# Editing a minibinder against a Lachnospiraceae Mor domain protein

The target was a Mor transcription activator domain-containing protein from Lachnospiraceae.

Target sequence: MQSKEKAKRRYAGIYQELAEIVGDNMVRKIYERFHGMEVSMPSRLYTIEYVIERAMKENPSEWKAIARKYGYNEKYLKRLILEKIENQCQDTKKCKNEMK

Starting minibinder: GISMKLRFGGNLEMEFSRSEDLIRVVLRLFAPPEDQRDARLDLLDLAEELVEDMDAEIEMEVHEYPDSVVIEIYIYLPPQ

Structure prediction before any mutation:
Amino acid sequence: MQSKEKAKRRYAGIYQELAEIVGDNMVRKIYERFHGMEVSMPSRLYTIEYVIERAMKENPSEWKAIARKYGYNEKYLKRLILEKIENQCQDTKKCKNEMK
Amino acid sequence: GISMKLRFGGNLEMEFSRSEDLIRVVLRLFAPPEDQRDARLDLLDLAEELVEDMDAEIEMEVHEYPDSVVIEIYIYLPPQ
């Protein structure tokens, strides 16, 4: 059942993914206006927030590979991860100071 | 929801996203301030063409920025 539905692709390439978002009518209009034009995809699939959370589940030695895999600058990702860890530590200290 | 952002040529960017029965299309046309009146007209023409003949409620918002004109299109599909 699922494989039959996945095997039925009406549109070529990116047009199929676009049609799943905006529908057949709009994807045909985009094709009619822009076919043959160079189109660029964003270089980053995932948000920086998602990548930070993914990296925090791993050993810091993996952060360089993770940044490279997801298309982020290694120093930038490291800085943001450390900032999130610092903010979480400050929040925990604030919570303990206010308990009871 | 899923989303996709595409750059068409050098100065047109489109972002497409969907959440259940709401389709959101954001059109951005990069243009300096002196060209933005024409850019706005071109972008409105594109927006109207994209939503033409859709069986849906359509809302559009136009925004002008120092480097671009943006049209946000909200398409409310009938429940299914």

All structures and binding changes described here were predicted by computer, and none was measured.

## Step 1: Ile2→Lys + Lys5→Pro

Incorporating Ile2→Lys + Lys5→Pro was predicted to leave affinity about the same. Both positions lay in the binder's first strand. Lys2 kept isoleucine's contact with target Ile21 and added a salt bridge to target Glu20, while Pro5 rested on target Pro42 as lysine had. Binder Phe16, however, lost contact with target Ile21. The starting design remained the parent sequence, the best design so far and the basis for the next edits.

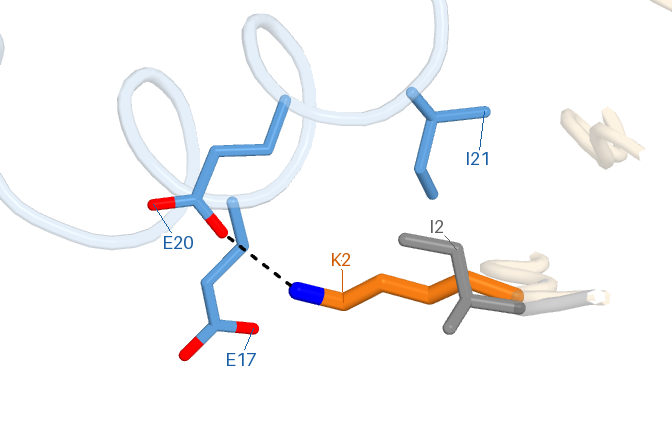
Ile2→Lys near target Glu17, Glu20 and Ile21, with the old side chain gray, the new one orange and target residues blue. Here and below, any dashes link polar atoms that lie close in one sampled model; some don't hold up in repeat predictions, and the text doesn't count them.

## Step 2: Arg7→Glu + Ser17→Thr

After Arg7→Glu + Ser17→Thr, the binder was expected to hold the target about as tightly as the parent sequence did. Binder Arg7 had formed a backbone-to-backbone hydrogen bond with target Ser40, which requires no particular charge, and binder Ser17, in the second strand, had only grazed target Ile21. That may explain the tolerance, although the variant could not be placed reliably. Neither edit was kept.

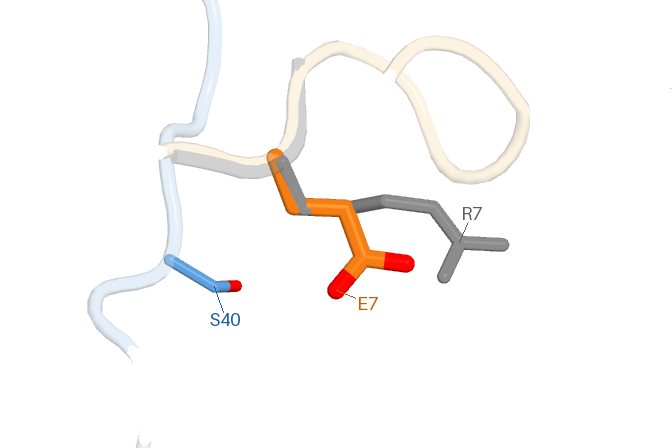
Arg7→Glu overlaid on the parent's pose beside target Ser40.

## Step 3: Arg7→His + Met54→Gln

The Arg7→His + Met54→Gln variant's predicted engagement with the target remained steady. Histidine could in principle preserve the backbone bond to target Ser40, and Met54, in a binder loop, had only brushed target Asn25 and Met26. The new contacts were uncertain, and the parent sequence stood.

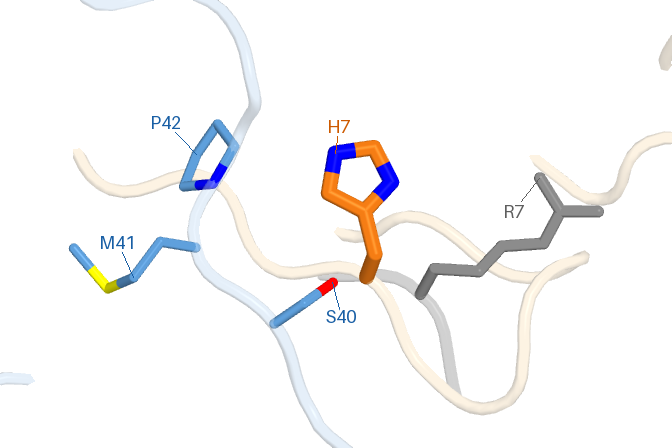
Arg7→His near target Ser40, Met41 and Pro42.

## Step 4: Gly9→Trp

The modelled interface after Gly9→Trp was less stable. Gly9, in the loop following the binder's first strand, had hydrogen-bonded to the backbone of target Glu38. Glycine permits tight turns that other residues resist, so tryptophan may have strained or crowded this one. No dependable structure was available to check this, and glycine was retained.

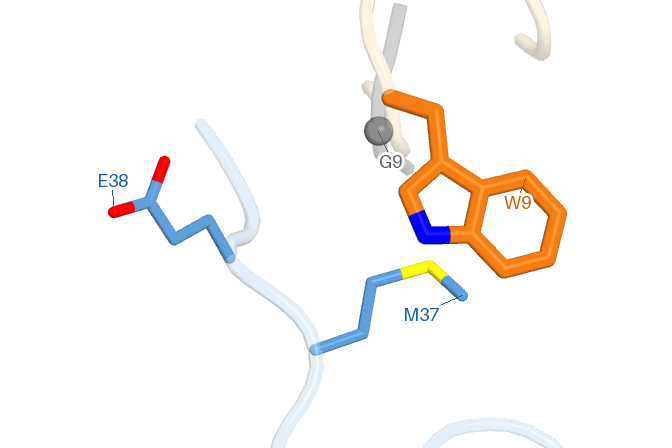
Gly9→Trp overlaid on the parent's pose near target Met37 and Glu38.

## Step 5: Lys5→Ala

Lys5→Ala counted as an upgrade to predicted binding. Lysine had packed against target Pro42, whereas alanine hardly reached it, and the binder shifted. Binder Leu50 gained contacts with target Lys29 and Ile30, and binder Glu52 formed a salt bridge to target Lys29. In exchange, binder Phe8, Phe16 and Val25 lost contact with target Ile30, Ile21 and Met26, respectively. The short side chain may have let the binder settle more favorably. This variant became the parent sequence.

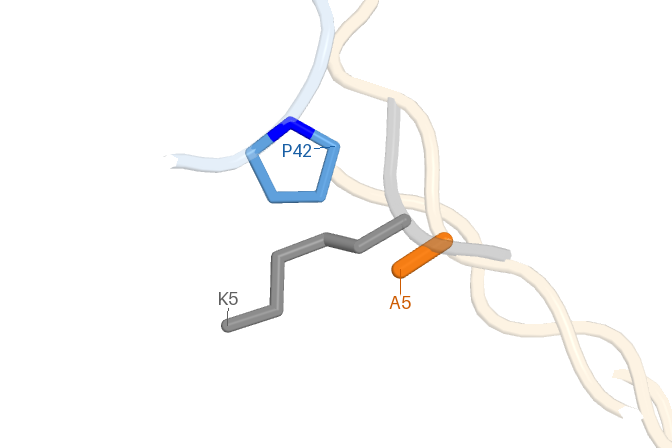
Lys5→Ala beside target Pro42, with the old binder overlaid on the new pose.

## Step 6: Phe16→Trp

Incorporating Phe16→Trp was predicted to reduce affinity. From the binder's second strand, Phe16 had packed against a hydrophobic patch formed by target Leu18, Val22 and Ile30. Tryptophan's larger ring system plausibly exceeded the available space, though its position could not be established. Phenylalanine stayed.

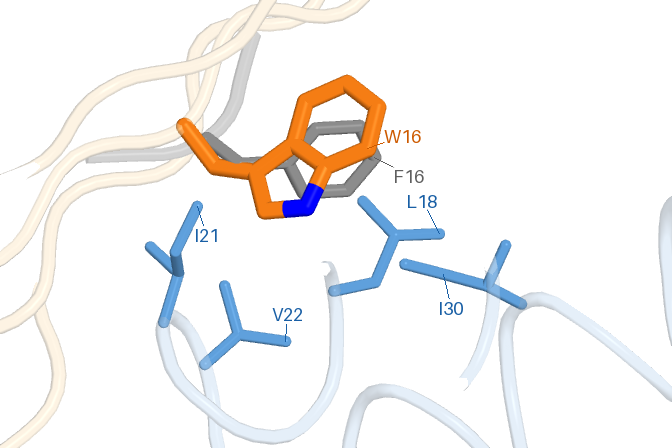
Phe16→Trp among target Leu18, Ile21, Val22 and Ile30.

## Step 7: Ile2→Leu + Leu46→Trp

After Ile2→Leu + Leu46→Trp, the binder was expected to hold the target more loosely than the parent sequence did. Binder Ile2 had contacted target Ile21, and Leu46, in the binder's helix, had lain against target Arg33 and Phe34. Tryptophan's bulk was the more obvious disturbance, but leucine also changed the side-chain shape at position 2. The variant's arrangement was unclear, and both edits were dropped.

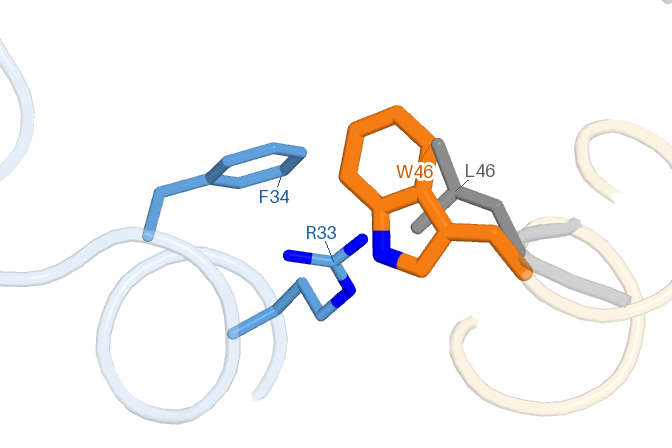
Leu46→Trp overlaid on the parent's pose near target Arg33 and Phe34.

## Step 8: Phe8→Arg + Ile23→Met

The Phe8→Arg + Ile23→Met variant's engagement with the target faded in the prediction. Phe8, in the binder's first strand, had nestled against target Phe34, Met37 and Val39, while Ile23, in the third, had met target Val22. A charge among those nonpolar groups could be costly, as could a more flexible side chain at position 23. With no reliable structure and both changes made together, the cause stayed open. The pair was discarded.

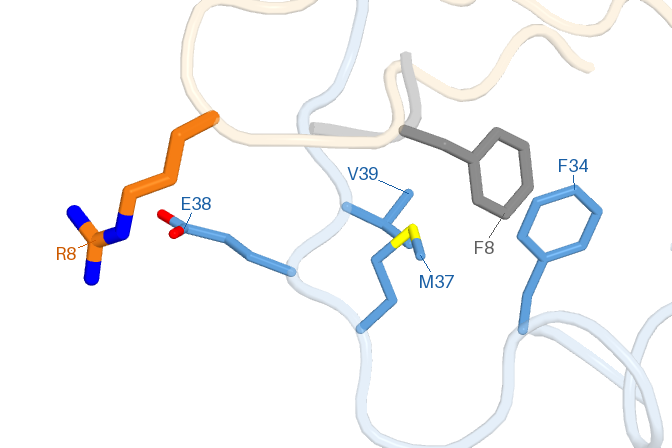
Phe8→Arg overlaid on the parent's pose near target Phe34, Met37, Glu38 and Val39.

## Step 9: Leu6→Val + Leu50→Met

The interface after Leu6→Val + Leu50→Met was computed to be less stable. Leu6, in the binder's first strand, had reached target Ile14, Leu18 and Val39, and Leu50, in its helix, had contacted target Met26, Lys29 and Ile30. Both replacements were hydrophobic, so shape may have mattered: valine is shorter and methionine more flexible. The new packing was unresolved, and both leucines stayed.

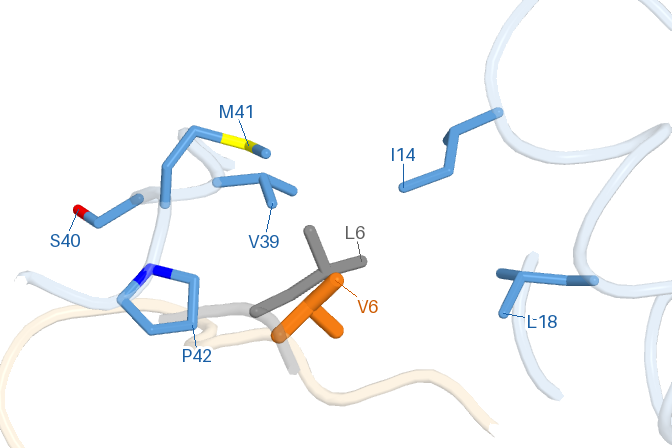
Leu6→Val near target Ile14, Leu18 and Val39 through Pro42.

## Step 10: Arg7→Lys + Arg18→Glu

Arg7→Lys + Arg18→Glu amounted to a neutral pair for predicted binding. Binder Lys7 preserved the backbone bond to target Ser40. Arg18, in the binder's second strand, had packed on target Ile21 and hydrogen-bonded to its backbone, whereas glutamate only skimmed target Glu20 and Ile21. Elsewhere, binder Glu13 gained a salt bridge to target Arg44 and binder His63 met target Tyr76, perhaps compensating. The parent sequence was unchanged.

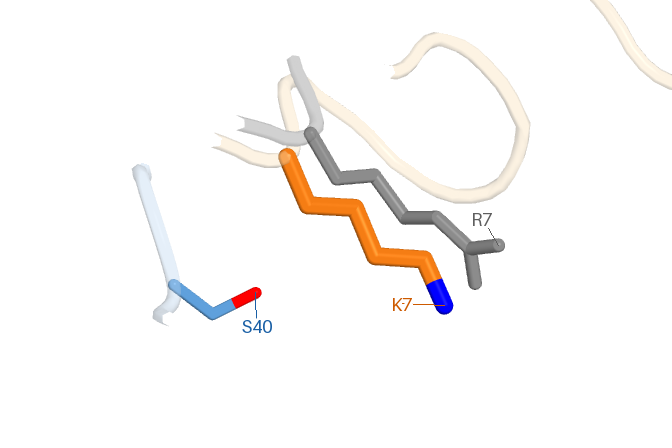
Arg7→Lys beside target Ser40.

## Step 11: Met4→Phe + Arg7→His

Incorporating Met4→Phe + Arg7→His was predicted to lower affinity. Met4, in the binder's first strand, had fitted along target helix residues Ile14, Glu17, Leu18 and Ile21, a surface that a rigid ring might follow less easily. Histidine at the position facing target Ser40 had been tolerated in step 3, which cast suspicion on Phe4 without isolating it. The variant's pose was uncertain, and it was set aside.

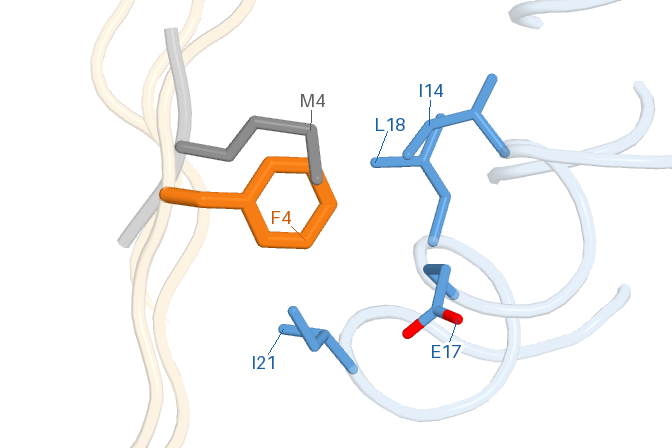
Met4→Phe near target Ile14, Glu17, Leu18 and Ile21.

## Step 12: Glu49→Ala + Leu50→Glu

After Glu49→Ala + Leu50→Glu, the binder was expected to hold the target far more loosely than the parent sequence did. Alanine could not maintain binder Glu49's salt bridge to target Arg33. Glutamate at binder position 50 put a charge where leucine had contacted target Met26, Lys29 and Ile30, a largely nonpolar setting. Either helix edit could have contributed, and no trustworthy structure emerged. Neither was kept.

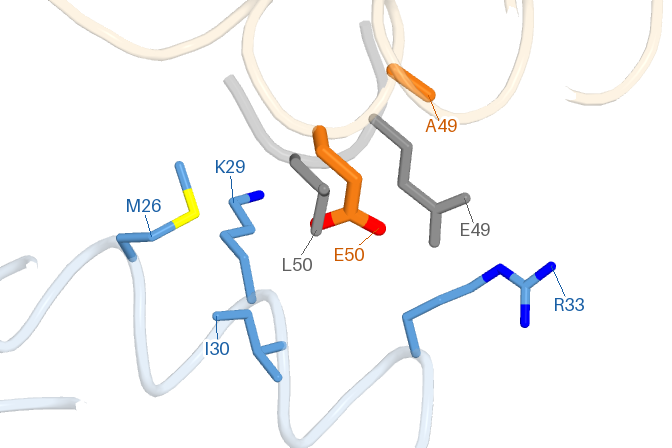
Glu49→Ala + Leu50→Glu overlaid on the parent's pose near target Met26, Lys29, Ile30 and Arg33.

## Step 13: Arg24→Ile + Met54→Tyr

The Arg24→Ile + Met54→Tyr variant's modelled engagement with the target weakened. Arg24, in the binder's third strand, had formed a salt bridge with the target's Glu49, which isoleucine could not reproduce. Binder Met54 had by now been packing on target Asn25 and Met26, where tyrosine may have been too bulky. The variant's own contacts remained unknown, and it was not carried forward.

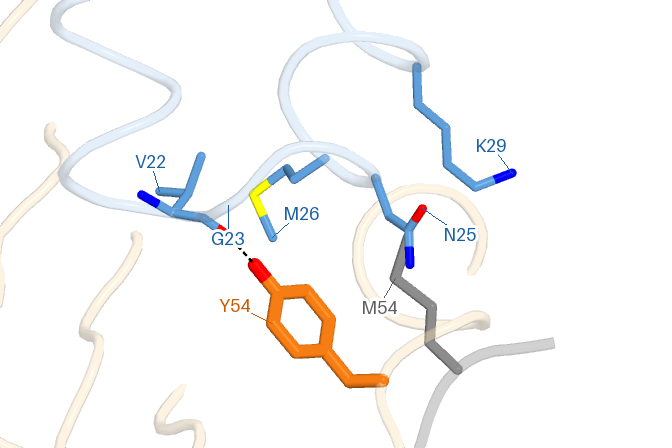
Met54→Tyr near target Val22, Gly23, Asn25, Met26 and Lys29.

## Step 14: Arg18→Ile + Glu52→Pro

The interface after Arg18→Ile + Glu52→Pro was predicted to be much less stable. Isoleucine lacked the group with which binder Arg18 had hydrogen-bonded to target Ile21, although that bond had seemed dispensable in step 10. Proline removed binder Glu52's salt bridge to target Lys29 and could also have distorted the binder's helix. It was thus the likelier cause, but it was not tested alone and the pose was unreliable. Both edits were dropped.

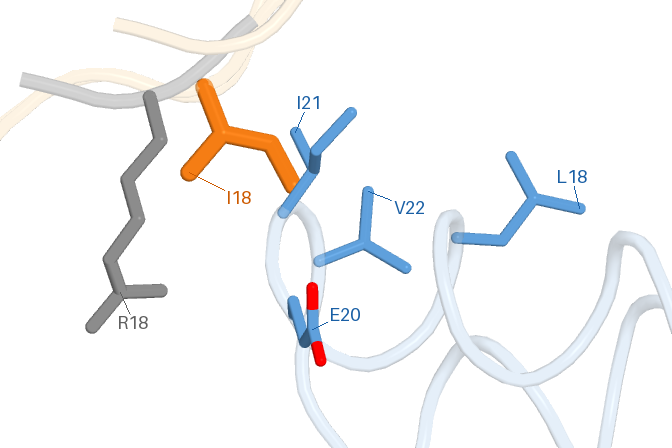
Arg18→Ile overlaid on the parent's pose near target Leu18, Glu20, Ile21 and Val22.

## Step 15: Leu77→Tyr

Leu77→Tyr was a neutral edit for predicted binding. Leu77, in a loop near the binder's C-terminus, had scarcely touched target Met26, and tyrosine found no consistent partner. Other changes appeared to balance: binder Phe8 and Val25 regained target Ile30 and Met26, respectively, while binder Leu50 lost target Lys29 and Ile30. Leucine was retained.

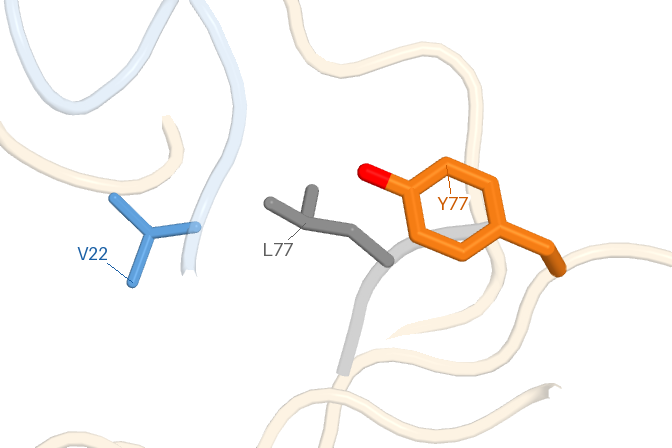
Leu77→Tyr near target Val22, with the old binder overlaid on the new pose.

## Step 16: Leu46→Asp + Met54→Glu

Incorporating Leu46→Asp + Met54→Glu was predicted to boost affinity. Binder Asp46 traded leucine's packing on target Arg33 and Phe34 for a salt bridge with that arginine. Binder Glu54 only lightly touched target Val22, Asn25 and Met26. The binder shifted, bringing its Ala5 against target Pro42 and its Val25 against target Met26, while its Phe8 left target Met37 and its Leu50 left target Met26. Added negative charge plausibly suited a target helix bearing Lys29 and Arg33, though neither edit could take sole credit. Both entered the parent sequence.

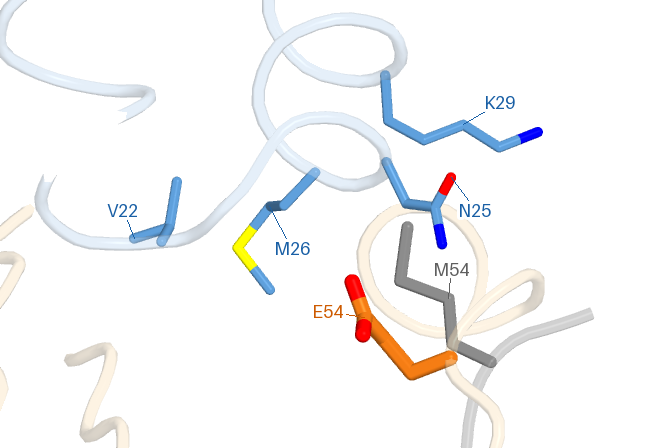
Met54→Glu near target Val22, Asn25, Met26 and Lys29.

## Step 17: Arg28→Phe + Met60→Ile

After Arg28→Phe + Met60→Ile, the binder was expected to hold the target far more tightly than the parent sequence did. Arg28, in the binder's third strand, had placed a positive charge close to target Arg44. Phenylalanine removed that likely repulsion and packed against target Arg44, Tyr72 and Tyr76. Binder Glu13 also gained packing and a backbone hydrogen bond at target Ser43. Position 60, in the fourth strand, made no lasting target contact with either residue. The contacts pointed to Phe28, but an indirect contribution from Ile60 remained possible. This variant became the parent sequence.

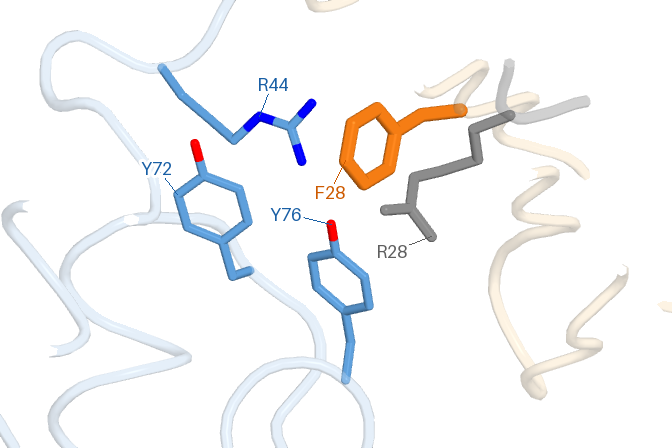
Arg28→Phe among target Arg44, Tyr72 and Tyr76.

## Step 18: Ala5→Trp

The Ala5→Trp variant's predicted engagement with the target fell sharply. Binder Trp5 kept alanine's contact with target Pro42 and also reached target Arg44. However, binder Glu15 lost its salt bridge to that arginine and its hydrogen bond to target Tyr72. The large ring apparently gained its extra contact by disrupting a neighbor's polar interactions. Alanine stayed.

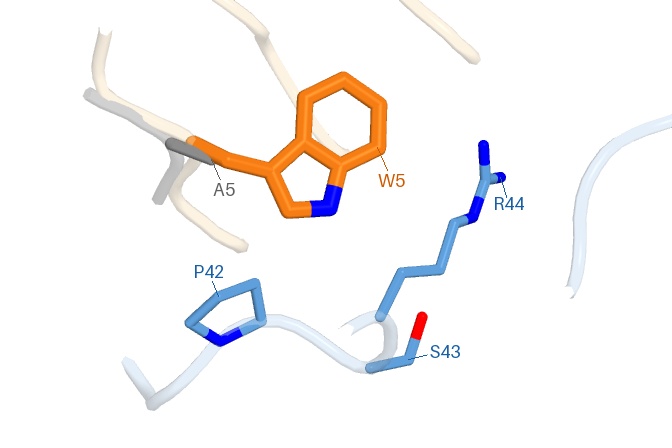
Ala5→Trp near target Pro42, Ser43 and Arg44.

## The resulting design

The best design came from step 17 and carried Lys5→Ala + Arg28→Phe + Leu46→Asp + Met54→Glu + Met60→Ile. Its interface was modelled with confidence, and its predicted binding was far better than that of the starting design.

Final minibinder: GISMALRFGGNLEMEFSRSEDLIRVVLFLFAPPEDQRDARLDLLDDAEELVEDEDAEIEIEVHEYPDSVVIEIYIYLPPQ

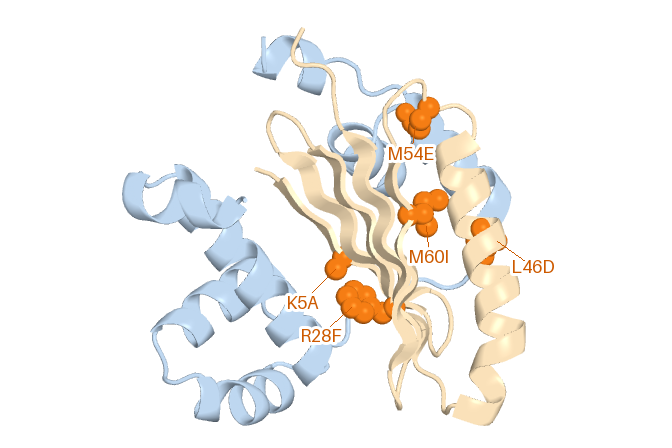
The final complex, with the target pale blue, the binder pale orange and side chains that differ from the start as orange spheres.

## What the predictions favored

The predictions favored closely fitted hydrophobic side chains at binder Met4, Leu6, Phe8, Phe16 and Leu50, covering target Ile14, Leu18, Ile21, Val22, Met26, Ile30, Phe34 and Val39. Every variant that altered one of them fared worse, although only Phe16 was changed alone. Binder positions 7 and 9 paired with the backbone of target Ser40 and Glu38. Position 7 accepted varied side chains, while position 9 preferred glycine to tryptophan.

Around this core, the predictions favored acidic residues facing the target's positive charges: binder Asp46 at target Arg33, binder Glu52 and Asp53 at target Lys29, and binder Glu13 and Glu15 at target Arg44. The largest predicted gain accompanied an aromatic ring at binder position 28, against target Arg44, Tyr72 and Tyr76. Position 5, beside target Pro42, did best with a small alanine.

The features to avoid were tryptophan at binder positions 5, 9 and 16 and, on the less certain evidence of paired edits, charge at positions 8 and 50, proline in the helix, and a positive side chain at position 28 facing target Arg44.